Side-chain edits to an antibody Fv against a DinB-like domain-containing protein

A loop glutamate stands out at this site on the DinB-like domain-containing protein, a negative charge beside a nonpolar patch of proline, phenylalanine, alanine and methionine. The binder is an antibody Fv. All structures and binding effects here come from computed models of the complex, not from measurement.

Target sequence: MELLIKELKKLLIGGGAHVGLKDAAADIPFAMLGERPHGLPYSIWQLVEHIRIAQWDMLEFSKDGNHKSPKWPDEYWPEENAPADKNSWDKTLKQIDDDLNEFIELIQKRDLYEPIPHGSGQNILREAFQIADHAAYHIAEIVVIRRLLGIWK

Starting Fv: VH: QVQLQQSGPRLVRPSQTLSLTCAISGDSISKSFIWWSWIRQSPSRGLEWLGRTYARSSLSNEYAVSVKSRITVNPDTSRNQFTLQLNSVTPEDTALYYCARIDVKETAIYIDYWGQGTLVTVSS VL: QSALTQPASVSGSPGQSITISCTGTSSDIGGNDYVTWYQQHPDKAPKVLLYYVSNRPSGVSSRFSGSKSGNTASLTISGLQAEDQADYHCSSVLPGGRFVFGGGTKLTVL

Folding the sequences together gives this model.
């Protein structure tokens, strides 16, 4: 159990074999957050906000039987390709970090194998794997966009 | 040091296309974190940003809403220059036109170099 | 796509301090710190005085200072000198990285 929780924390935080979200989203000029090079379907903003919404949804589902998930797929994505202002960008990054820390605390206090009572057989272990897997998938897209824009590293 | 040299006609007839060229010396049009832009100035409207191109590896253009349907900004990496094309001009397009370099960094998004300016008159 | 609002003109005497305002919205001035001030003398291209609200490029006098509160940015010129007589323009950045300028302020030194 202790080793499982340690490995889950590593996956959730990222930065092991590949960059985590903090590094992938660091030091990006505000004015470039809405770029979609070569007709790619998503900007950096859209990907980061999508990560936030999905992570937030899984956290709240794990905590609260009265939580209502957004409508798939449209409500898991922002409509605009860029954040409304610099403060919105900073807030999104902070919210991702705060919600991730809350989820990490939750996995340390809950039985990971016990089904979530209001779910369809999901347990906290499944939610933890999904949060980590989903974030890694979209972090790779963020890095590709930054490479195409010439702003990686 | 970085210099932006403009060229192009100073008199254009209504309904024609206004074309200006900005040649870059002392820098590369493909430099990361740099936008290449056109700005115009008139007594009635002051400074007006028209649009920009980002030529590094991934061409991306953005234009002012007021001219979006009529404007094109094109980089030419082989000649280290970029152009303005403004279609269907009217006398309202009479202005002093500048090309510009925009430094785009986390703490700095501003114009650090300007061309010499080209006064373009649109007259019938 | 205009505009940040600036007073059309301001005046002051040598040695005085003056302030030029630049008012926008929560989408530009209020939404980020990419506020830039340009000084433009007659028949010349503008030159940057301040960027990121208050940063001075190398070679710009410390008499020029900037601040921002809510949706309004301010340029303050202390110890006004005859050479400060010029047009002053503010700019900011809209969502998506589009630039917007103020209407400009003509400073007269009396």
């Amino acid at each position: 159990m202790e080793l499982l929780i340690k490995e889950l924390k590593k996956l959730l935080i990222g930065g092991g074999a590949h960059v985590g979200l903090k590094d992938a989203a660091a030091d990006i000029p505000f004015a470039m957050l809405g770029e979609r090079p070569h007709g790619l379907p998503y900007s950096i903003w859209q990907l980061v906000e999508h990560i936030r919404i999905a992570q937030w949804d899984m956290l709240e589902f794990s905590k609260d039987g009265n939580h209502k998930s957004p409508k798939w797929p449209d409500e898991y994505w922002p409509e605009e390709n860029a954040p409304a202002d610099k403060n919105s960008w900073d807030k999104t990054l902070k919210q991702i970090d705060d919600d991730l820390n809350e989820f990490i605390e939750l996995i340390q206090k809950r039985d990971l194998y016990e089904p979530i009572p209001h779910g369809s057989g999901q347990n906290i272990l499944r939610e933890a794997f999904q949060i980590a897997d989903h974030a890694a998938y979209h972090i790779a897209e963020i890095v590709v966009i930054r490479r195409l824009l010439g702003i990686w590293k | 040091q970085v210099q932006l040299q403009q060229s192009g006609p100073r008199l254009v007839r209504p309904s024609q296309t206004l074309s200006l060229t900005c040649a870059i010396s002392g820098d590369s049009i493909s430099k990361s974190f740099i936008w290449w832009s056109w700005i115009r100035q008139s007594p009635s409207r002051g400074l007006e940003w028209l649009g920009r191109t980002y030529a590094r590896s991934s061409l991306s253009n953005e234009y002012a809403v007021s001219v979006k349907s009529r404007i094109t900004v094109n980089p030419d990496t082989s000649r280290n220059q970029f152009t303005l094309q403004l279609n269907s001009v009217t006398p309202e397009d009479t202005a002093l036109y500048y090309c510009a370099r925009i430094d785009v960094k986390e703490t700095a998004i501003y114009i650090d170099y300007w061309g010499q300016g080209t006064l373009v008159t649109v007259s019938s | 796509q205009s505009a940040l609002t600036q007073p059309a003109s301001v005046s002051g005497s040598p040695g005085q301090s003056i302030t030029i305002s630049c008012t926008g919205t929560s989408s530009d001035i209020g939404g980020n710190d990419y506020v830039t001030w340009y000084q433009q003398h007659p028949d010349k291209a503008p030159k940057v005085l301040l960027y990121y609200v208050s940063n001075r490029p190398s070679g710009v006098s410390s008499r020029f200072s900037g601040s921002k509160s809510g949706n309004t940015a301010s340029l303050t010129i202390s110890g006004l000198q005859a050479e400060d007589q010029a047009d002053y323009h503010c700019s900011s950045v809209l969502p998506g990285g589009r630039f917007v300028f103020g209407g400009g302020t003509k400073l007269t030194v009396l």

Numbering is sequential along each chain. At the start, heavy-chain Arg52 and Ser60 meet that glutamate, target Glu35, while aromatic residues from both antibody chains cover target Pro29 to Met32. The starting Fv is the first working design, and each variant is built on and compared with the working design of the moment.

The first variant changes heavy-chain Tyr54 to Phe and heavy-chain Ile109 to Glu. Tyr54 lies against target Met32 and Leu149 and hydrogen-bonds to the Leu149 backbone, while Ile109 rests on target Ala31. The pair is predicted to impair binding and is dropped. No reliable pose emerges, so the cause is uncertain: Phe lacks the bonding hydroxyl, and Glu brings charge to a nonpolar contact.

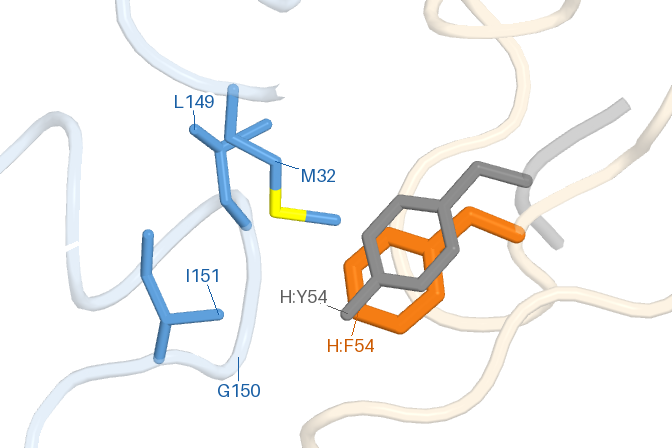
Heavy-chain Tyr54 to Phe, with the old side chain gray, the new one orange, and target Met32, Leu149, Gly150 and Ile151 blue. Throughout, dashed lines are the polar contacts of just the one model drawn; the discussion ignores those that don't recur across predictions.

Next, heavy-chain Tyr54 to Met alone replaces the ring that touches target Met32 and Leu149. Predicted affinity decreases, and Tyr54 stays. The complex cannot be modelled with confidence, but a flexible nonpolar chain seems a poor substitute for a flat ring that also bonds to the target backbone.

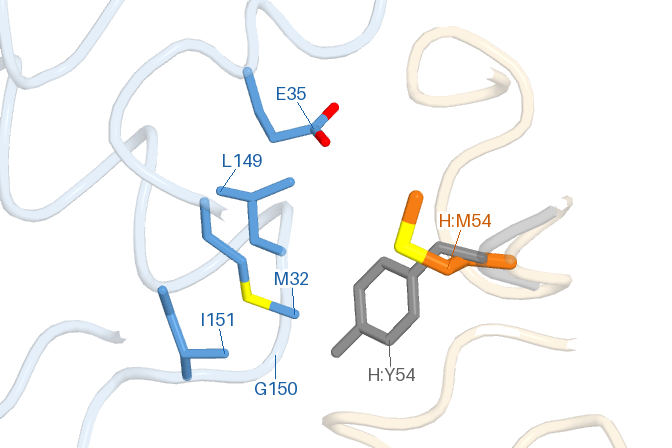
Heavy-chain Tyr54 to Met, overlaid on the earlier pose, near target Met32, Glu35 and Leu149.

Heavy-chain Phe33 to Val comes with light-chain Ser27 to Trp. Phe33, in CDR-H1, sits against target Pro29 and Ile151, and Ser27 has no lasting target contact. The combination is predicted to be harmful and is set aside. Its pose is uncertain. Valine may be too short to span the two target residues, though the added tryptophan could also be responsible.

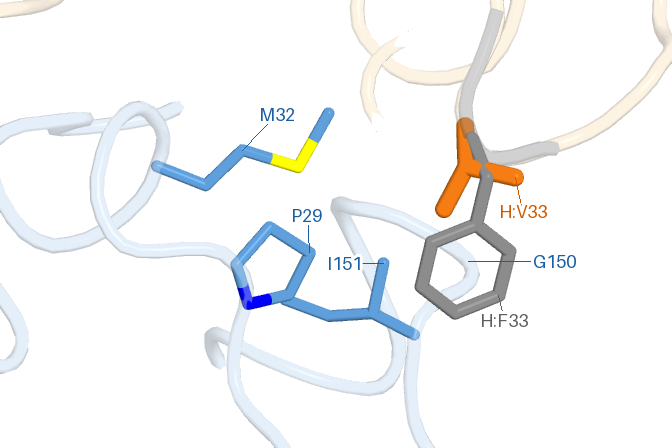
Heavy-chain Phe33 to Val beside target Pro29, Met32 and Ile151.

Another variant takes heavy-chain Trp35 to Asn and heavy-chain Ser57 to Gln. Trp35 leans on target Ala31, and Ser57 grazes target His38, Leu148 and Leu149. Predicted affinity decreases, so neither is kept. The new contacts are unresolved. A polar amide may suit the alanine's methyl group poorly, but its effect cannot be separated from that of Gln57.

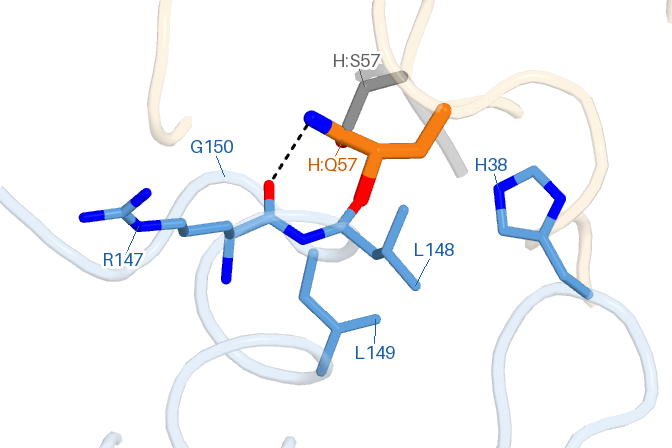
Heavy-chain Ser57 to Gln near target His38, Leu148 and Leu149.

Light-chain Ser26 to Tyr alters a CDR-L1 position with no consistent target contact. The edit is predicted to impair binding and is discarded. The model gives no dependable placement, and the contacts do not explain the loss.

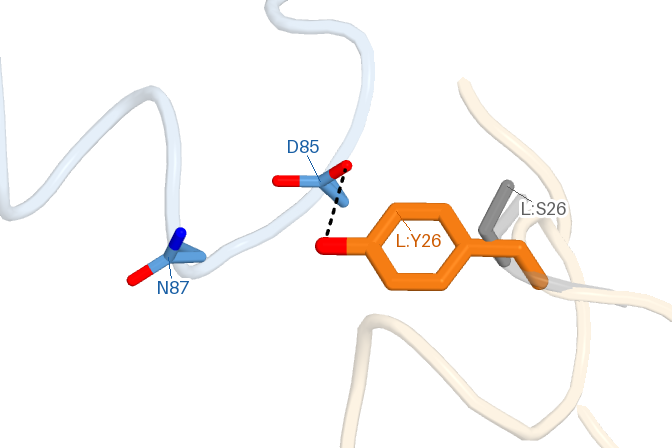
Light-chain Ser26 to Tyr with target Asp85 and Asn87.

Light-chain Tyr34 to Ala removes the CDR-L1 ring that lies against target Phe30. This is predicted to be harmful, and the tyrosine remains. Although the pose is unsettled, the likely cost is lost aromatic packing, which a methyl group cannot supply.

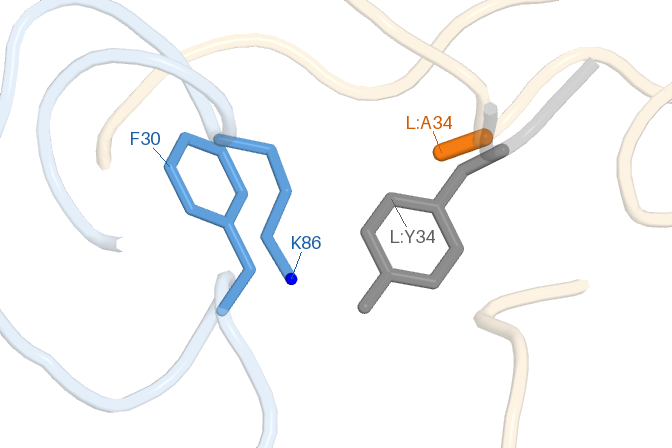
Light-chain Tyr34 to Ala, overlaid on the earlier pose, with target Phe30 and Lys86.

Heavy-chain Ser60 to Leu is paired with heavy-chain Ile109 to Leu. Ser60 hydrogen-bonds to target Glu35, and Ile109, in CDR-H3, contacts target Ala31. Predicted affinity decreases, and both are dropped. No trustworthy pose results. Leucine cannot offer the carboxylate a side-chain hydrogen bond, and the shifted branching at position 109 may also matter.

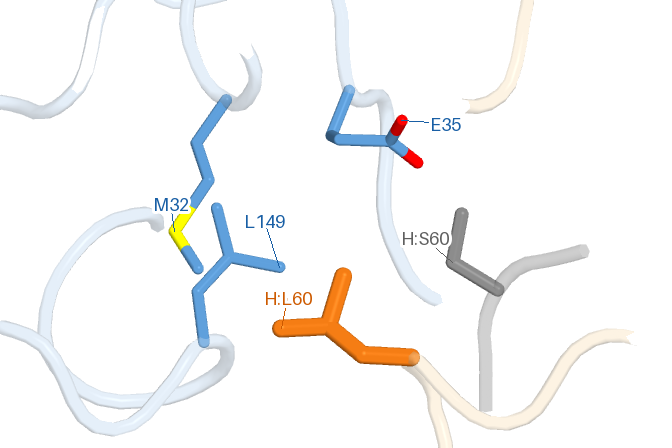
Heavy-chain Ser60 to Leu near target Met32, Glu35 and Leu149.

Light-chain Leu94 to Trp enlarges a CDR-L3 residue that makes no stable contact with the target. It is predicted to impair binding, so Leu94 stays. With the pose in doubt, the contacts offer no explanation, though the bulky indole might disturb the loop itself.

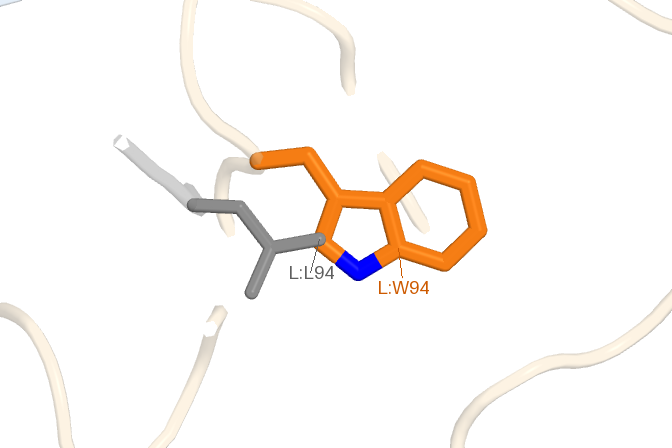
Light-chain Leu94 to Trp, with no target residue near enough to draw.

Heavy-chain Ser57 to Asn is tried with light-chain Tyr34 to Trp. The serine skims target His38, Leu148 and Leu149, and the tyrosine meets target Phe30. Together they are predicted to be harmful, and the working design stands. The geometry is unreliable. Tryptophan may be too large for the Phe30 contact, but this variant does not isolate it.

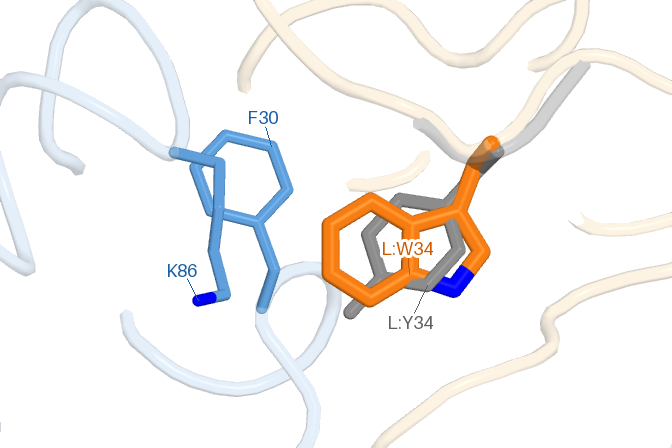
Light-chain Tyr34 to Trp, overlaid on the earlier pose, beside target Phe30 and Lys86.

Heavy-chain Arg52 to Lys and heavy-chain Ser60 to Glu alter the CDR-H2 partners of target Glu35, which forms a salt bridge with the arginine and a hydrogen bond with the serine. Predicted affinity decreases, and neither edit is retained. No clear binding mode appears. Plausibly the new carboxylate repels Glu35, and lysine matches it less well than a planar guanidinium does.

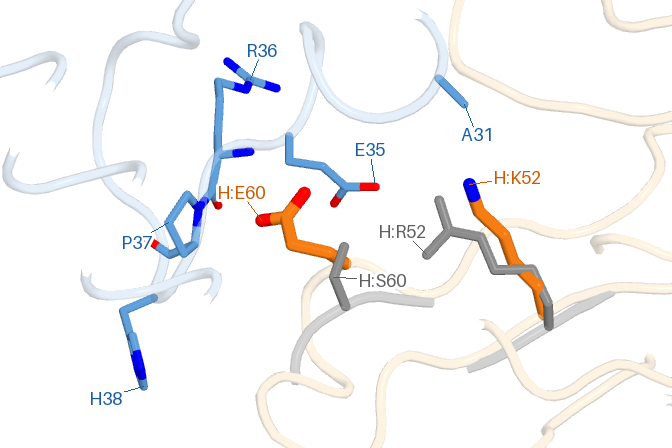
Heavy-chain Arg52 to Lys and Ser60 to Glu, overlaid on the earlier pose, near target Ala31, Glu35 and Arg36.

Heavy-chain Ser60 to His accompanies light-chain Tyr34 to Val, replacing a hydrogen-bond partner of target Glu35 and the ring on target Phe30. The variant is predicted to impair binding and is left behind. Its contacts cannot be read reliably. Histidine may crowd the glutamate, and valine probably covers less of Phe30.

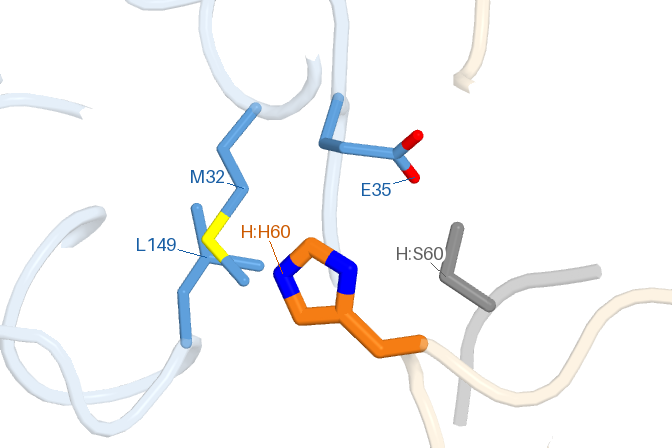
Heavy-chain Ser60 to His with target Met32, Glu35 and Leu149.

Heavy-chain Phe33 to Tyr is combined with light-chain Ser26 to Met. Phe33 rests on target Pro29 and Ile151, while Ser26 has no regular target partner. Predicted affinity increases greatly, and both edits enter the working design. Tyr33 keeps the same packing, Met26 brushes target Asp85, and heavy-chain Val104 gains contact with target Ala31. Keeping the ring while adding a hydroxyl may help seat the heavy-chain loops, but these modest changes hardly explain so large a gain, and neither edit can be credited alone.

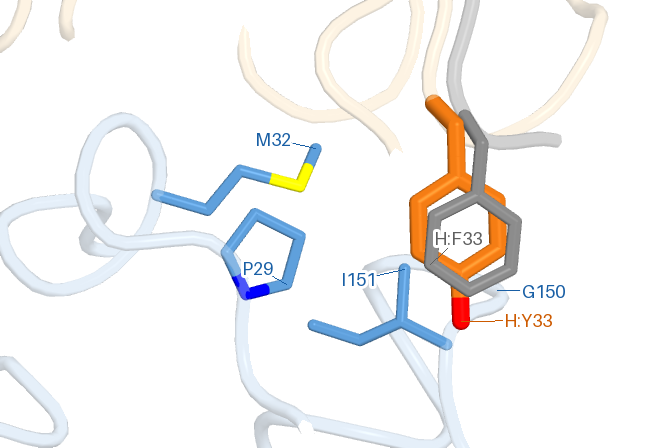
Heavy-chain Phe33 to Tyr beside target Pro29, Gly150 and Ile151.

On this background, heavy-chain Tyr54 to Met is paired with light-chain Leu94 to Tyr. Tyr54 still contacts target Met32 and Leu149 and bonds to the latter's backbone, and Leu94 now lightly touches target Phe30. The pair is predicted to be very harmful and is dropped. No credible pose is found. Losing the Tyr54 ring and hydroxyl probably contributes, as before, and an aromatic residue at position 94 may add to the cost.

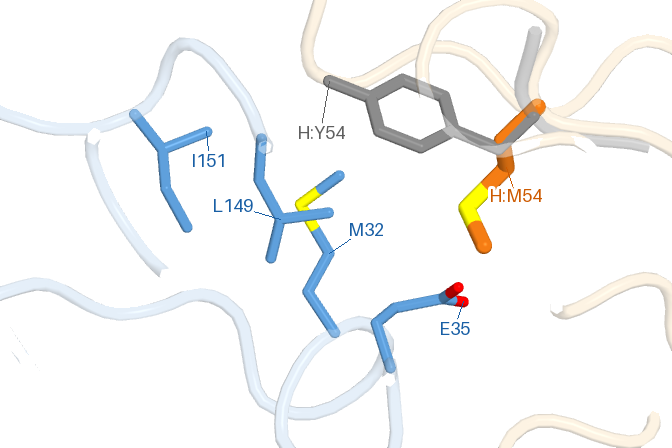
Heavy-chain Tyr54 to Met, overlaid on the earlier pose, with target Met32, Leu149 and Ile151.

Heavy-chain Tyr33 to Met comes with heavy-chain Leu59 to Ser. Tyr33 covers target Pro29 and Ile151, and Leu59 lies against target His38. Predicted affinity decreases, so both are discarded. Met33 reaches the same partners, and Ser59 hydrogen-bonds to the backbone of target His38 and Gly39. However, light-chain Gly31 loses its backbone bonds to target Lys86 and Asn87, and heavy-chain Glu106 approaches the like-charged target Asp27. The Fv may shift enough to outweigh the new bonds.

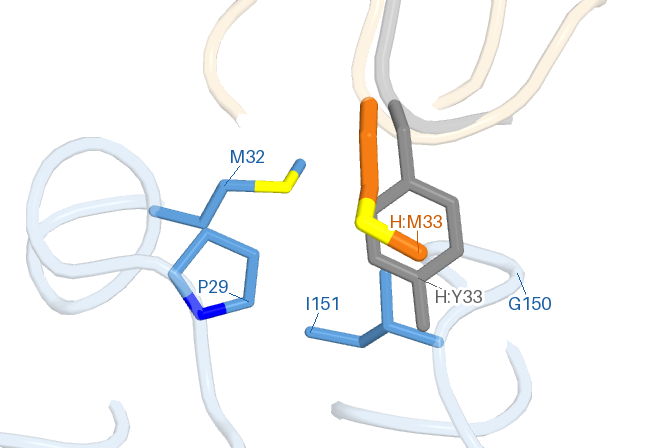
Heavy-chain Tyr33 to Met near target Pro29, Met32 and Ile151.

Heavy-chain Ser57 to Asn is paired with light-chain Gly96 to Tyr. In the working design, Ser57 hydrogen-bonds to target Glu35 and contacts Pro37, while Gly96 only grazes target Ala31 and Ala82. The variant is predicted to improve binding and becomes the working design. Asn57 keeps the serine's contacts and adds target Leu149, although heavy-chain Ser60 loses its bond to Glu35. Tyr96 lies along target Asn81 and Ala82, hydrogen-bonding to Glu80 and the Asn81 backbone. Reaching this loop is a plausible source of the gain, though the edits are not tested separately.

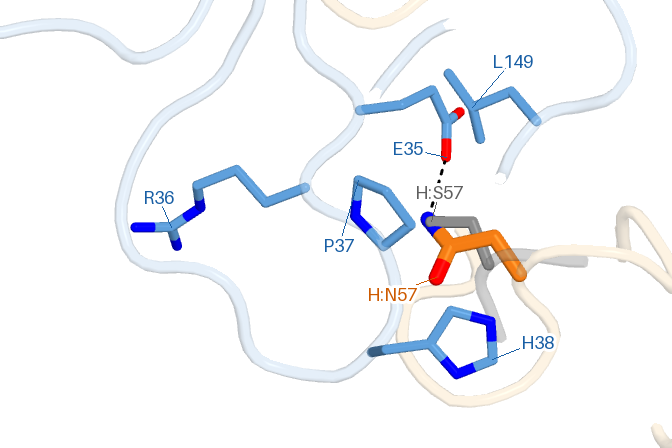
Heavy-chain Ser57 to Asn with target Glu35, Pro37 and Leu149.

Heavy-chain Trp35 to Leu shrinks the CDR-H1 residue that leans on target Ala31. The edit is predicted to be very helpful and is carried forward. Leu35 only brushes target Ala31 and Met32, and heavy-chain Asn57 leaves target Leu149. Meanwhile heavy-chain Val104 gains packing with target Pro29, light-chain Pro95 with target Phe30, and light-chain Tyr96 with target Gly34. A smaller side chain probably lets the neighboring loops settle closer. The earlier Asn35 variant suggests it should also be nonpolar, though a second edit clouds that comparison.

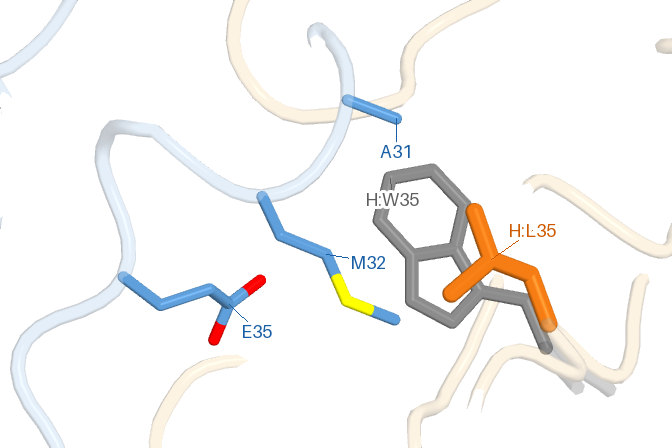
Heavy-chain Trp35 to Leu beside target Ala31, Met32 and Glu35.

This working design is the best overall, with predicted binding far better than at the start. It carries heavy-chain Phe33 to Tyr, Trp35 to Leu and Ser57 to Asn, plus light-chain Ser26 to Met and Gly96 to Tyr, and its interface is modelled with confidence.

Final Fv: VH: QVQLQQSGPRLVRPSQTLSLTCAISGDSISKSYILWSWIRQSPSRGLEWLGRTYARNSLSNEYAVSVKSRITVNPDTSRNQFTLQLNSVTPEDTALYYCARIDVKETAIYIDYWGQGTLVTVSS VL: QSALTQPASVSGSPGQSITISCTGTMSDIGGNDYVTWYQQHPDKAPKVLLYYVSNRPSGVSSRFSGSKSGNTASLTISGLQAEDQADYHCSSVLPYGRFVFGGGTKLTVL

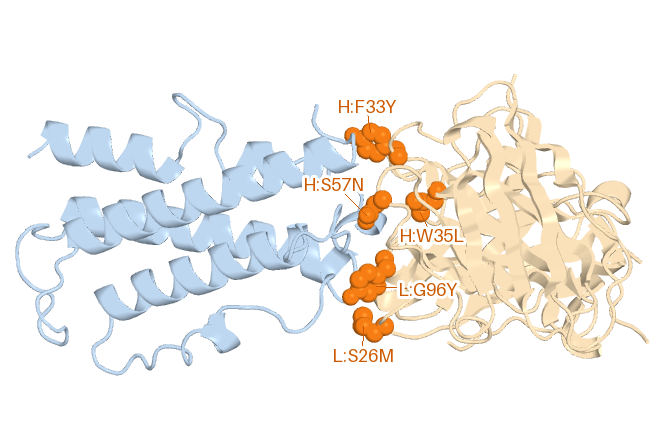
The whole final complex, with the target pale blue, the Fv pale orange, and side chains that differ from the start as orange spheres.

The predictions favor a close nonpolar cover over target Pro29 to Met32. Heavy-chain Tyr33 and Tyr54 lay their rings on this patch and also hydrogen-bond to the backbone of target Ile151 and Leu149, respectively. Heavy-chain Val104 adds compact packing, and light-chain Tyr34, Val93 and Pro95 gather around target Phe30. At heavy-chain position 35, leucine is favored over tryptophan, the only gain traced to a single edit.

Around the patch, the models favor polar partners. Target Glu35 takes a positive charge from heavy-chain Arg52 and a hydrogen bond from heavy-chain Asn57. Light-chain Tyr96 reaches target Asn81 and Ala82, and backbone bonds join light-chain Gly31 to target Lys86 and Asn87, and light-chain Gly97 to target Ala31.

Single edits predict a cost for removing the ring at heavy-chain Tyr54 or light-chain Tyr34, and for adding a large aromatic residue at light-chain position 26 or 94. Less certainly, because the edits come in pairs, the predictions disfavor a nonaromatic residue at heavy-chain position 33, a bulky or acidic one at heavy-chain position 60, and a negative charge facing target Ala31.